# A minibinder interface on a MarR-type protein

A methionine lay at the center of the modelled binding site, on a target helix where hydrophobic side chains were interspersed with charged ones. The target was an HTH marR-type domain-containing protein from Gammaproteobacteria, and the binder was a three-helix minibinder of 77 residues.

Target sequence: MSHFDLTVSQFDVLTGIESLGDKATPKEVAKRLLVTKGNITSVTRRLLERGLIHQKSHALDKRSIILELTDSGKSLLANAKLAAKQFVAQQLAPFSQSDVDLVGNLMQQMRSHLNSKDFDFAVQGIVSQHTSEQMNLSSMDTPQ

Starting binder: SKMDEKELKIFEDAIYIAKKLNKDNSEESEEKLIELIYKLAEKIEKESGSGSGSSKKGKAAIALALLFIVYKFFLDN

Folding the sequences together gives this model.
Amino acid sequence: MSHFDLTVSQFDVLTGIESLGDKATPKEVAKRLLVTKGNITSVTRRLLERGLIHQKSHALDKRSIILELTDSGKSLLANAKLAAKQFVAQQLAPFSQSDVDLVGNLMQQMRSHLNSKDFDFAVQGIVSQHTSEQMNLSSMDTPQ
Amino acid sequence: SKMDEKELKIFEDAIYIAKKLNKDNSEESEEKLIELIYKLAEKIEKESGSGSGSSKKGKAAIALALLFIVYKFFLDN
């Protein structure tokens, strides 16, 4: 993503803001991207500094903010999406359209399987993490 | 076109899969990530009840190569 003038985290956040529209609070973006709210705060601060997003008050809760792409943010994201499409197309160029479709379907199924496993793992991990969070409240870092 | 949207979806799915596997595995290595991706693809093939064949192994290898490239090239930023 350095060749696209964006980090992967910045690309993910911009895409998430675009997808969520009027629901694009930092919490909802973090949930969509499987990252903490603290990580979203760091990335959004840099995107704000770059003029790629701006924030406005939430219509129903003035303490909450909504993130929106600026015109510059929309243009940069569109260019990054085009570059990502071209990158994948180059990697898949030797293969037929039917092979590309099957690869895409396989990857979608892999993503769905990981979401299903993540749900079951998260339920069991909530019990274990509840104990660990009580011991590690001062650290939001991943313990080693 | 439909192709443009498919490639973007593949790219986005590759990022998600690589991030999820990386997050879920505390001991990270290229070889371990490759192994987990291959095992996941095999599990999906078994669950769909599909017939055997080199074509399914070929598609898993393509998905693995894309995920490895995404992991190496993009997730280090």
């Amino acid at each position: 993503m350095s060749h696209f003038d964006l980090t992967v985290s910045q690309f993910d956040v911009l895409t998430g803001i675009e997808s969520l529209g009027d629901k694009a609070t930092p919490k909802e973006v973090a949930k969509r991207l499987l990252v903490t709210k603290g990580n979203i705060t760091s990335v959004t601060r840099r995107l704000l500094e770059r003029g790629l997003i701006h924030q406005k008050s939430h219509a129903l809760d003035k303490r909450s903010i909504i993130l929106e792409l600026t015109d510059s943010g929309k243009s940069l994201l569109a260019n990054a999406k085009l570059a990502a499409k071209q990158f994948v197309a180059q990697q898949l160029a030797p293969f037929s359209q039917s092979d590309v479709d099957l690869v895409g379907n396989l990857m979608q199924q892999m993503r769905s399987h990981l979401n299903s496993k993540d749900f079951d793992f998260a339920v069991q991990g909530i019990v274990s993490q509840h104990t660990s969070e009580q011991m590690n409240l001062s650290s939001m870092d991943t313990p080693q | 076109s439909k192709m443009d949207e498919k490639e973007l979806k593949i790219f986005e799915d590759a990022i998600y899969i690589a991030k999820k596997l990386n997050k879920d595995n505390s001991e990270e290595s290229e070889e371990k990530l490759i192994e987990l991706i291959y095992k996941l693809a095999e599990k999906i093939e078994k669950e769909s009840g599909s017939g055997s064949g080199s074509s399914k192994k070929g598609k898993a290898a393509i998905a693995l190569a894309l995920l490895f490239i995404v992991y190496k090239f993009f997730l280090d930023n």

All structures and binding changes described here came from computation, and none was checked by experiment. Each variant carried one or more replacements in the binder and was compared with the working design, the best sequence up to that point.

## The Met107 and Met110 surface

L67I changed a leucine on the binder's third helix that rested against the central methionine, target Met107. Predicted affinity was much higher, and the variant became the working design. Ile67 reached both Met107 and Met110 of the target. Elsewhere, binder Ala41 gained contact with target Met110, Glu45 with target Leu106, and Lys20 with target Leu34. Isoleucine branches closer to the backbone than leucine, a shape that probably let the helices settle more snugly over the methionines.

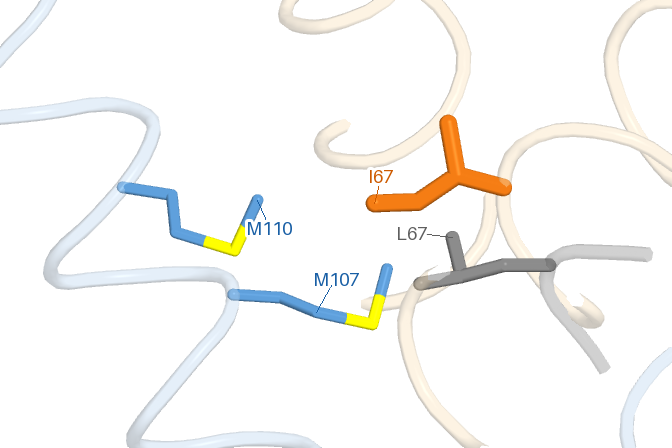
L67I beside target Met107 and Met110, with the old side chain in gray, the new one in orange and target residues in blue. In every panel, a dashed line is a polar contact in that particular model; only those that persist from model to model count as bonds in the text.

L8S and L40I were introduced together. Leu8, on the first helix, had touched target Lys81, while Leu40, on the second, had covered target Met110, His113 and Leu114. The pair was strongly disfavored by the calculation, which could no longer place the binder reliably. Serine's loss of nonpolar surface or isoleucine's different branching could have been responsible.

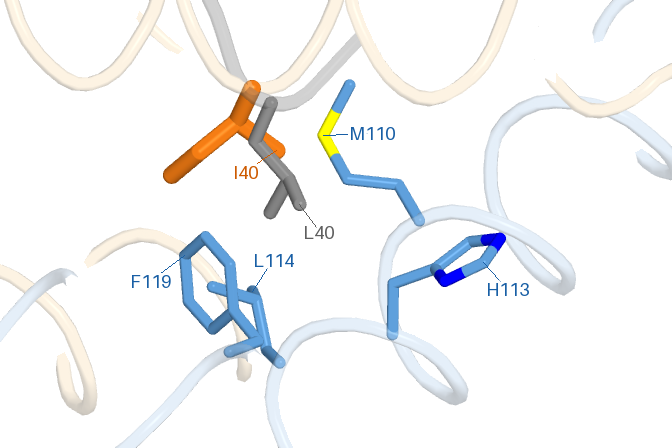
L40I with target Met110, His113, Leu114 and Phe119.

## Phe87 and the target's amino terminus

F73I and F74D removed neighboring rings from the third helix, where Phe73 had met target Phe87 and Phe74 had met target Phe4 and Val8. Computed binding went down sharply. Ile73 found no lasting partner, Asp74 retained only Val8, and binder Leu66 lost target Leu92. Smaller side chains, one of them charged, presumably suited this nonpolar patch poorly.

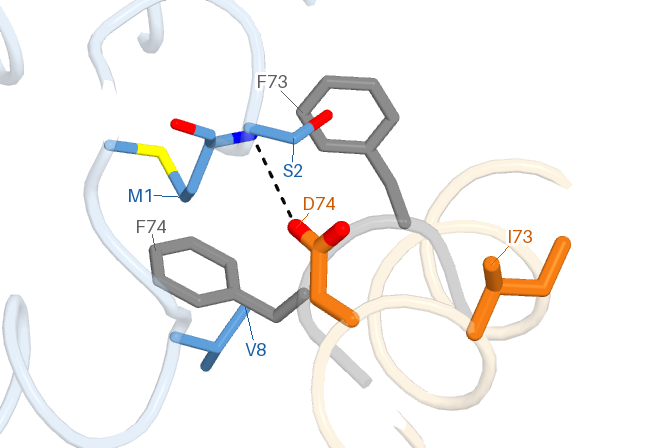
F74D and F73I near target Met1, Ser2 and Val8, with the old binder laid onto the new pose.

F73L altered only the ring that lay against target Phe87. This variant was predicted to bind more weakly. Leu73 still touched Phe87, but the contacts that binder Lys20, Ala41 and Glu45 had gained with L67I disappeared. Hydrophobicity alone seemed insufficient here, and the shape of phenylalanine may have helped to seat the whole binder.

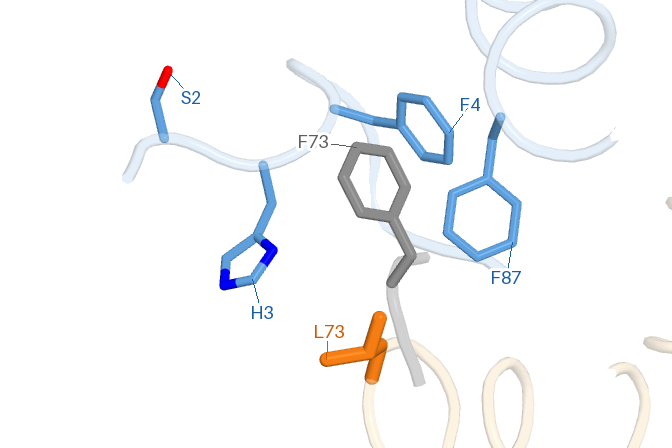
L73 introduced by F73L, near target Ser2, His3, Phe4 and Phe87.

## Leu114 and the neighboring methionines

L21A shortened a first-helix side chain that had contacted target Leu114 and Phe119. The replacement was expected to reduce affinity substantially. Ala21 made no persistent contact with the target, and binder Ala41 and Glu45 lost theirs too. A methyl group was probably too short to cover this end of the hydrophobic surface.

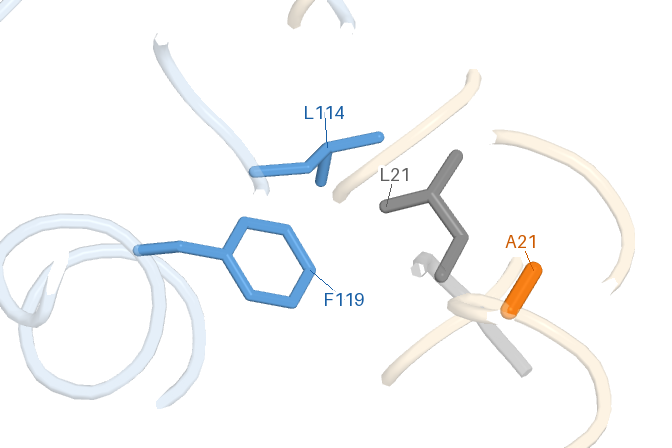
L21A with target Leu114 and Phe119.

The same leucine, against target Leu114 and Phe119, was changed by L21I, while I67M replaced the isoleucine on target Met107 and Met110. Predicted affinity was far lower. Ile21 only grazed Leu114, Met67 kept Met107 but missed Met110, and binder Asp24 came close to the like-charged target Asp120. Both new side chains were hydrophobic, which suggested a problem of shape, though the blame could not be divided.

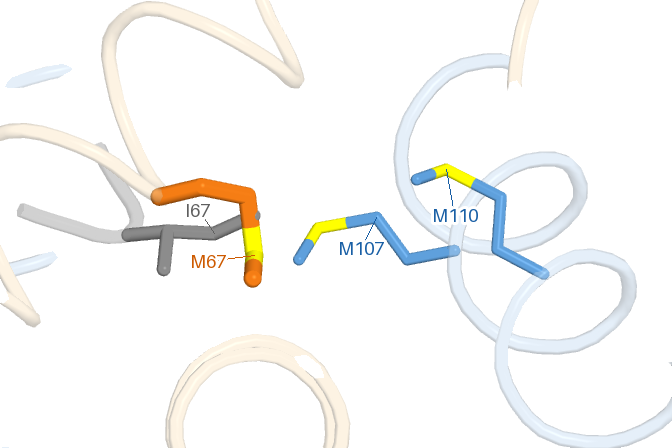
I67M with target Met107 and Met110.

E45K reversed the charge of a residue lying on target Leu106, and I67R put arginine in place of the isoleucine on the two target methionines. The calculation heavily disfavored the combination and gave no dependable binding arrangement. Burying arginine's charge against methionines would be costly, although Lys45 may also have contributed.

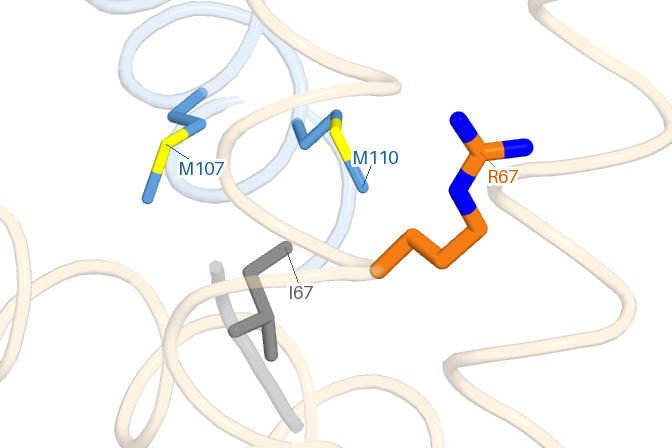
I67R near target Met107 and Met110, with the variant laid onto the earlier design's pose.

## Leu34, Arg111 and the polar rim

Y16E was paired with F74L. Tyr16, on the first helix, had lain against target Leu34 and Arg111 and formed a hydrogen bond to target Asn115; Phe74 had touched target Phe4 and Val8. Computed binding fell steeply, and the binder's position became uncertain. Losing aromatic rings from separate parts of the interface may have left too little to hold it.

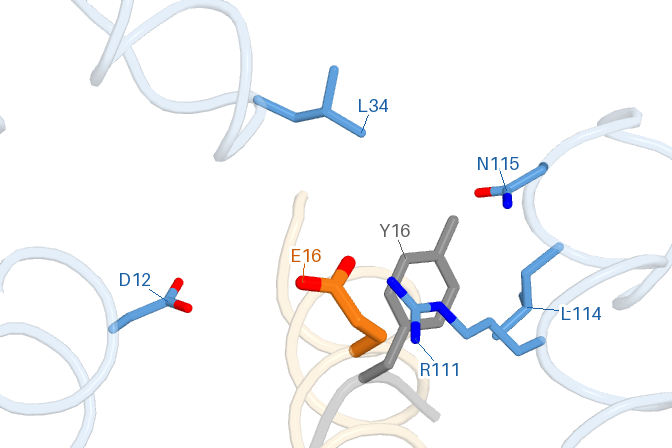
Y16E with target Asp12, Leu34, Arg111, Leu114 and Asn115.

K6E and I69Y replaced a lysine that formed a salt bridge with target Asp101 and an isoleucine that touched target Phe87. The variant was predicted to bind much more weakly. Glu6 made a hydrogen bond to target Gln97 but placed its negative charge beside Asp101, while Tyr69 stayed on Phe87. Exchanging attraction for repulsion was a plausible cause, although the tyrosine's effect was not isolated.

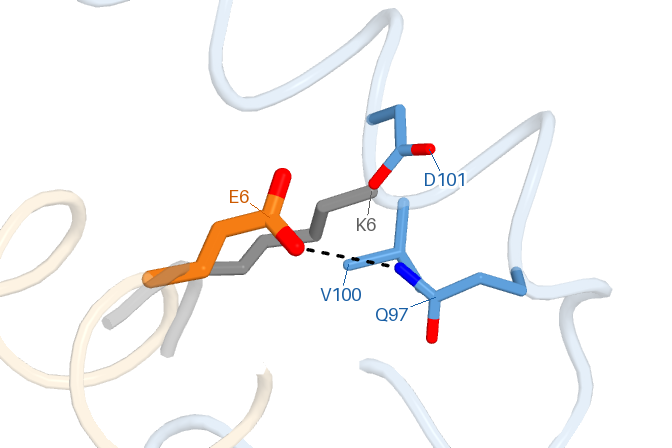
K6E with target Gln97, Val100 and Asp101.

Y16E was then made alone, removing the ring that linked target Leu34, Arg111 and Asn115. Predicted affinity was much lower. Glu16 still touched Arg111, but it lost the other partners and sat near the negatively charged target Asp12. Binder Lys20 picked up a hydrogen bond to Asn115, evidently without making up the difference. The position appeared to need tyrosine's combination of a broad ring and a polar tip.

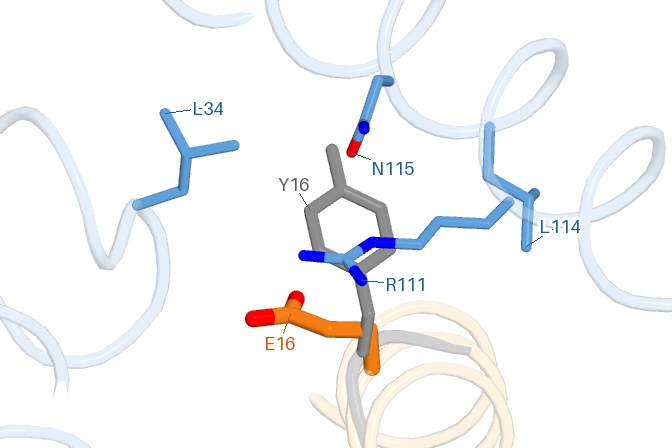
Y16E with target Leu34, Arg111, Leu114 and Asn115.

E47T changed a second-helix glutamate that had no regular partner on the target. Computed binding went down. Thr47 had no partner either. Binder Lys59 gained a salt bridge to target Asp99, while binder Phe11, Ala41 and Glu45 lost contact with target Phe4, Met110 and Leu106, respectively. Threonine's lower helix propensity offered a possible indirect explanation.

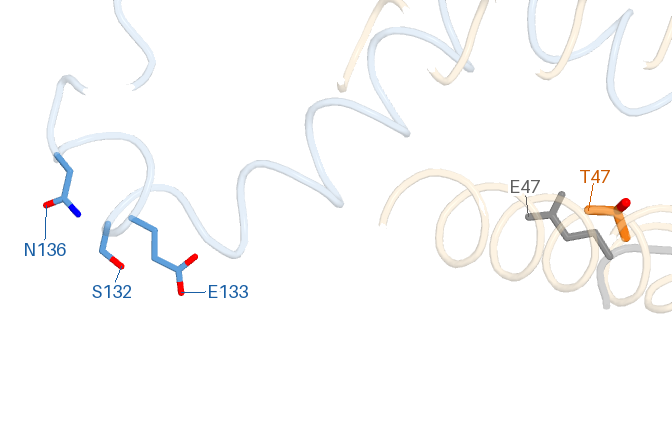
E47T with target Ser132, Glu133 and Asn136.

K9T removed a positive charge from beside target Arg111, and the accompanying A60S changed an alanine that just brushed target Leu106. Together they were expected to reduce affinity. Thr9 held no contact with the target, and Ser60 remained at the fringe of Leu106. The contacts did not explain the result, since an apparent repulsion had been removed.

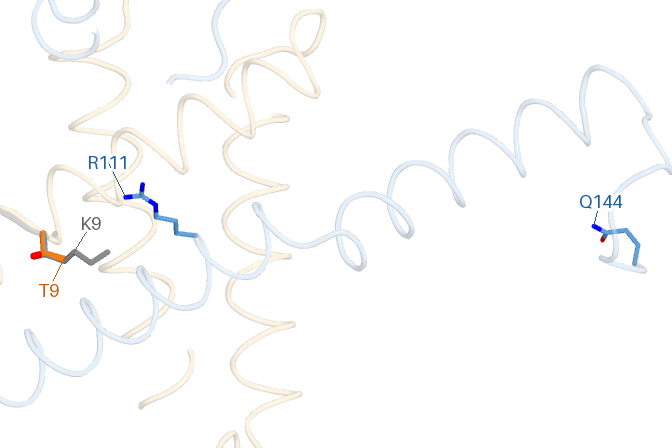
K9T with target Arg111 and Gln144.

L8A trimmed the leucine on target Lys81, while Y16L replaced the tyrosine engaging target Leu34, Arg111 and Asn115. This pair was strongly disfavored by the calculation, and no trustworthy model of the complex emerged. Leucine could supply neither a flat ring nor a hydrogen-bonding tip, but the smaller Ala8 might have mattered as well.

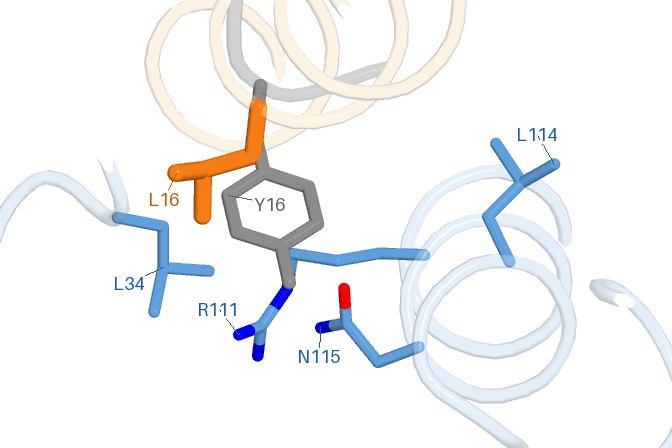
Y16L with target Leu34, Arg111, Leu114 and Asn115.

## The central helices and their flanks

I67A shortened the residue on target Met107 and Met110, and F73Y added a hydroxyl to the ring on target Phe87. Computed binding dropped markedly. The binder moved on the target, leaving Ala67 in only faint contact with Met107 and Tyr73 without a stable partner. A gap over the methionines, a poorly accommodated hydroxyl, or both could have caused the shift.

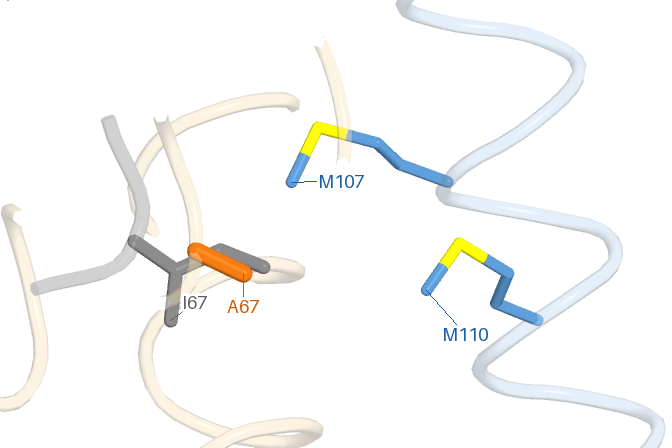
I67A with target Met107 and Met110.

Y16Q and K43Q put glutamines in place of the tyrosine on target Leu34, Arg111 and Asn115 and a lysine that skimmed target His113. Predicted affinity was far lower. Gln16 kept Arg111 and formed a hydrogen bond to target Asp12, but lost Leu34 and Asn115; Gln43 stayed peripheral. Although not isolated, this neutral replacement suggested that the trouble with Glu16 had gone beyond its charge.

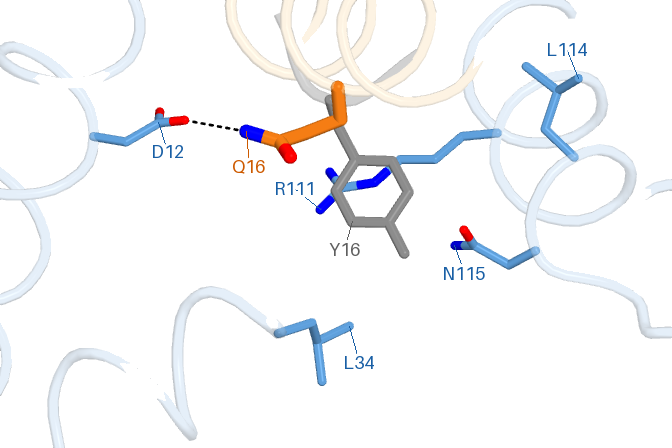
Y16Q with target Asp12, Leu34, Arg111, Leu114 and Asn115.

A14L enlarged a first-helix alanine that lightly touched target Met107. The variant was predicted to bind far more weakly, and its placement could not be established. With binder Ile10, Ile17 and Ile67 already surrounding that methionine, there was probably no room for leucine, which may have disturbed either the interface or the binder's own core.

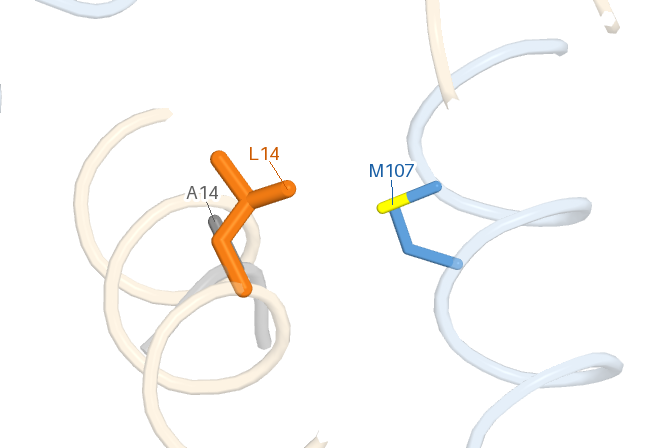
A14L with target Met107.

D24E lengthened an acidic residue with no consistent target contact, and I69L changed the branching of the side chain on target Phe87. The pair was favored by the calculation and was carried forward in the working design. Glu24 still had no partner, whereas Leu69 reached target Gln91 as well as Phe87. That wider coverage may have helped, but both replacements also tend to stabilize helices, so neither could be credited alone.

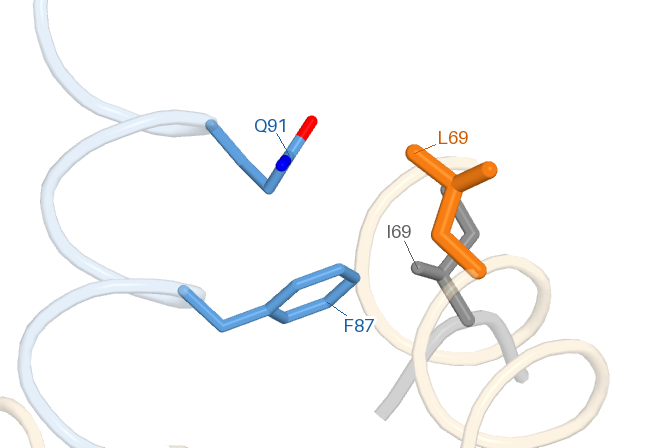
I69L with target Phe87 and Gln91.

L66Y placed a ring where leucine had fitted among target Gln91, Leu92 and Met107. Against the updated working design, predicted affinity was lower. Tyr66 kept Gln91 and Met107 but exchanged Leu92 for target Val88. Binder Phe11 gained target Phe87 while Leu69 lost it, and the salt bridge from binder Lys20 to target Asp118 disappeared. The bulkier ring seemed to displace good contacts as it made new ones.

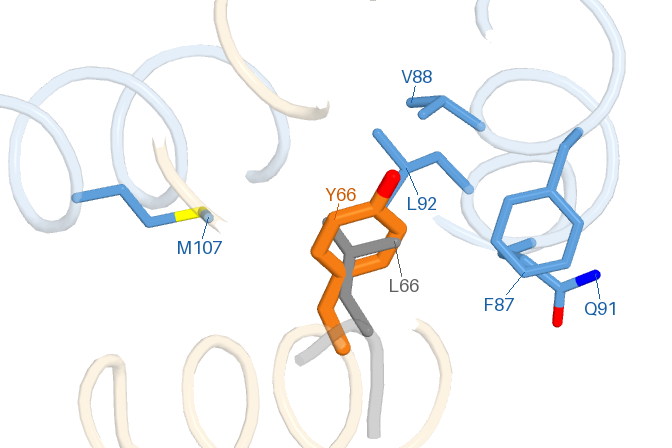
L66Y with target Phe87, Val88, Gln91, Leu92 and Met107.

Y16E was combined with A41K, changing the tyrosine on target Leu34, Arg111 and Asn115 and the alanine on target Met110. These replacements were expected to reduce affinity greatly. The binder shifted, Glu16 retained only Arg111, and Lys41 did not stay in contact with the target. Binder Ile44 also lost target Gln109 and His113. Y16E alone had already caused a large predicted loss, so the lysine's share was unclear.

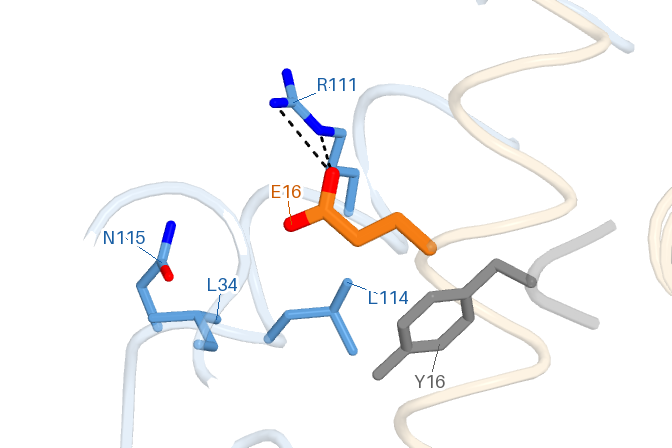
Y16E with target Leu34, Arg111, Leu114 and Asn115.

## What the target wants from a binder

The best design carried L67I, D24E and I69L. It had a confidently modelled interface and was predicted to bind much more tightly than the starting binder.

Final binder: SKMDEKELKIFEDAIYIAKKLNKENSEESEEKLIELIYKLAEKIEKESGSGSGSSKKGKAAIALALIFLVYKFFLDN

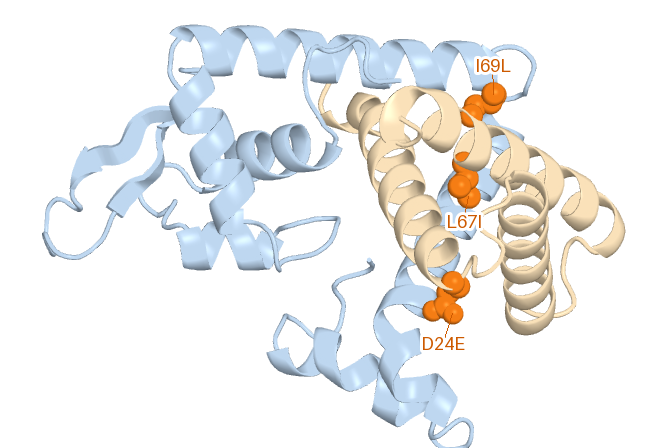
The whole final complex, with the target in pale blue, the binder in pale orange and side chains differing from the start as orange spheres.

The predictions favored closely fitted hydrophobic side chains along target Met107, Met110 and Leu114. The clearest evidence supported isoleucine at binder position 67, leucine at 21 and a small alanine at 14. Binder Ile10, Ile17, Leu40 and Ile44 also covered this helix, although none was tested alone.

Around target Phe87, Gln91 and Leu92, the calculations preferred phenylalanine at binder position 73 and leucine at 66. Leucine at 69 was supported only together with Glu24, and the case for Phe74 likewise rested on paired replacements. At the rim they favored binder Tyr16, with its ring on target Leu34 and Arg111 and its hydrogen bond to Asn115. The final model also held salt bridges from binder Lys6, Asp13 and Lys20 to target Asp101, Arg111 and Asp118, respectively.

The predictions argued against extra bulk at binder positions 14 and 66, a shorter side chain at 21, and loss of the rings at 16 and 73. Less directly, they discouraged charges on the hydrophobic patches and an acidic residue facing target Asp101.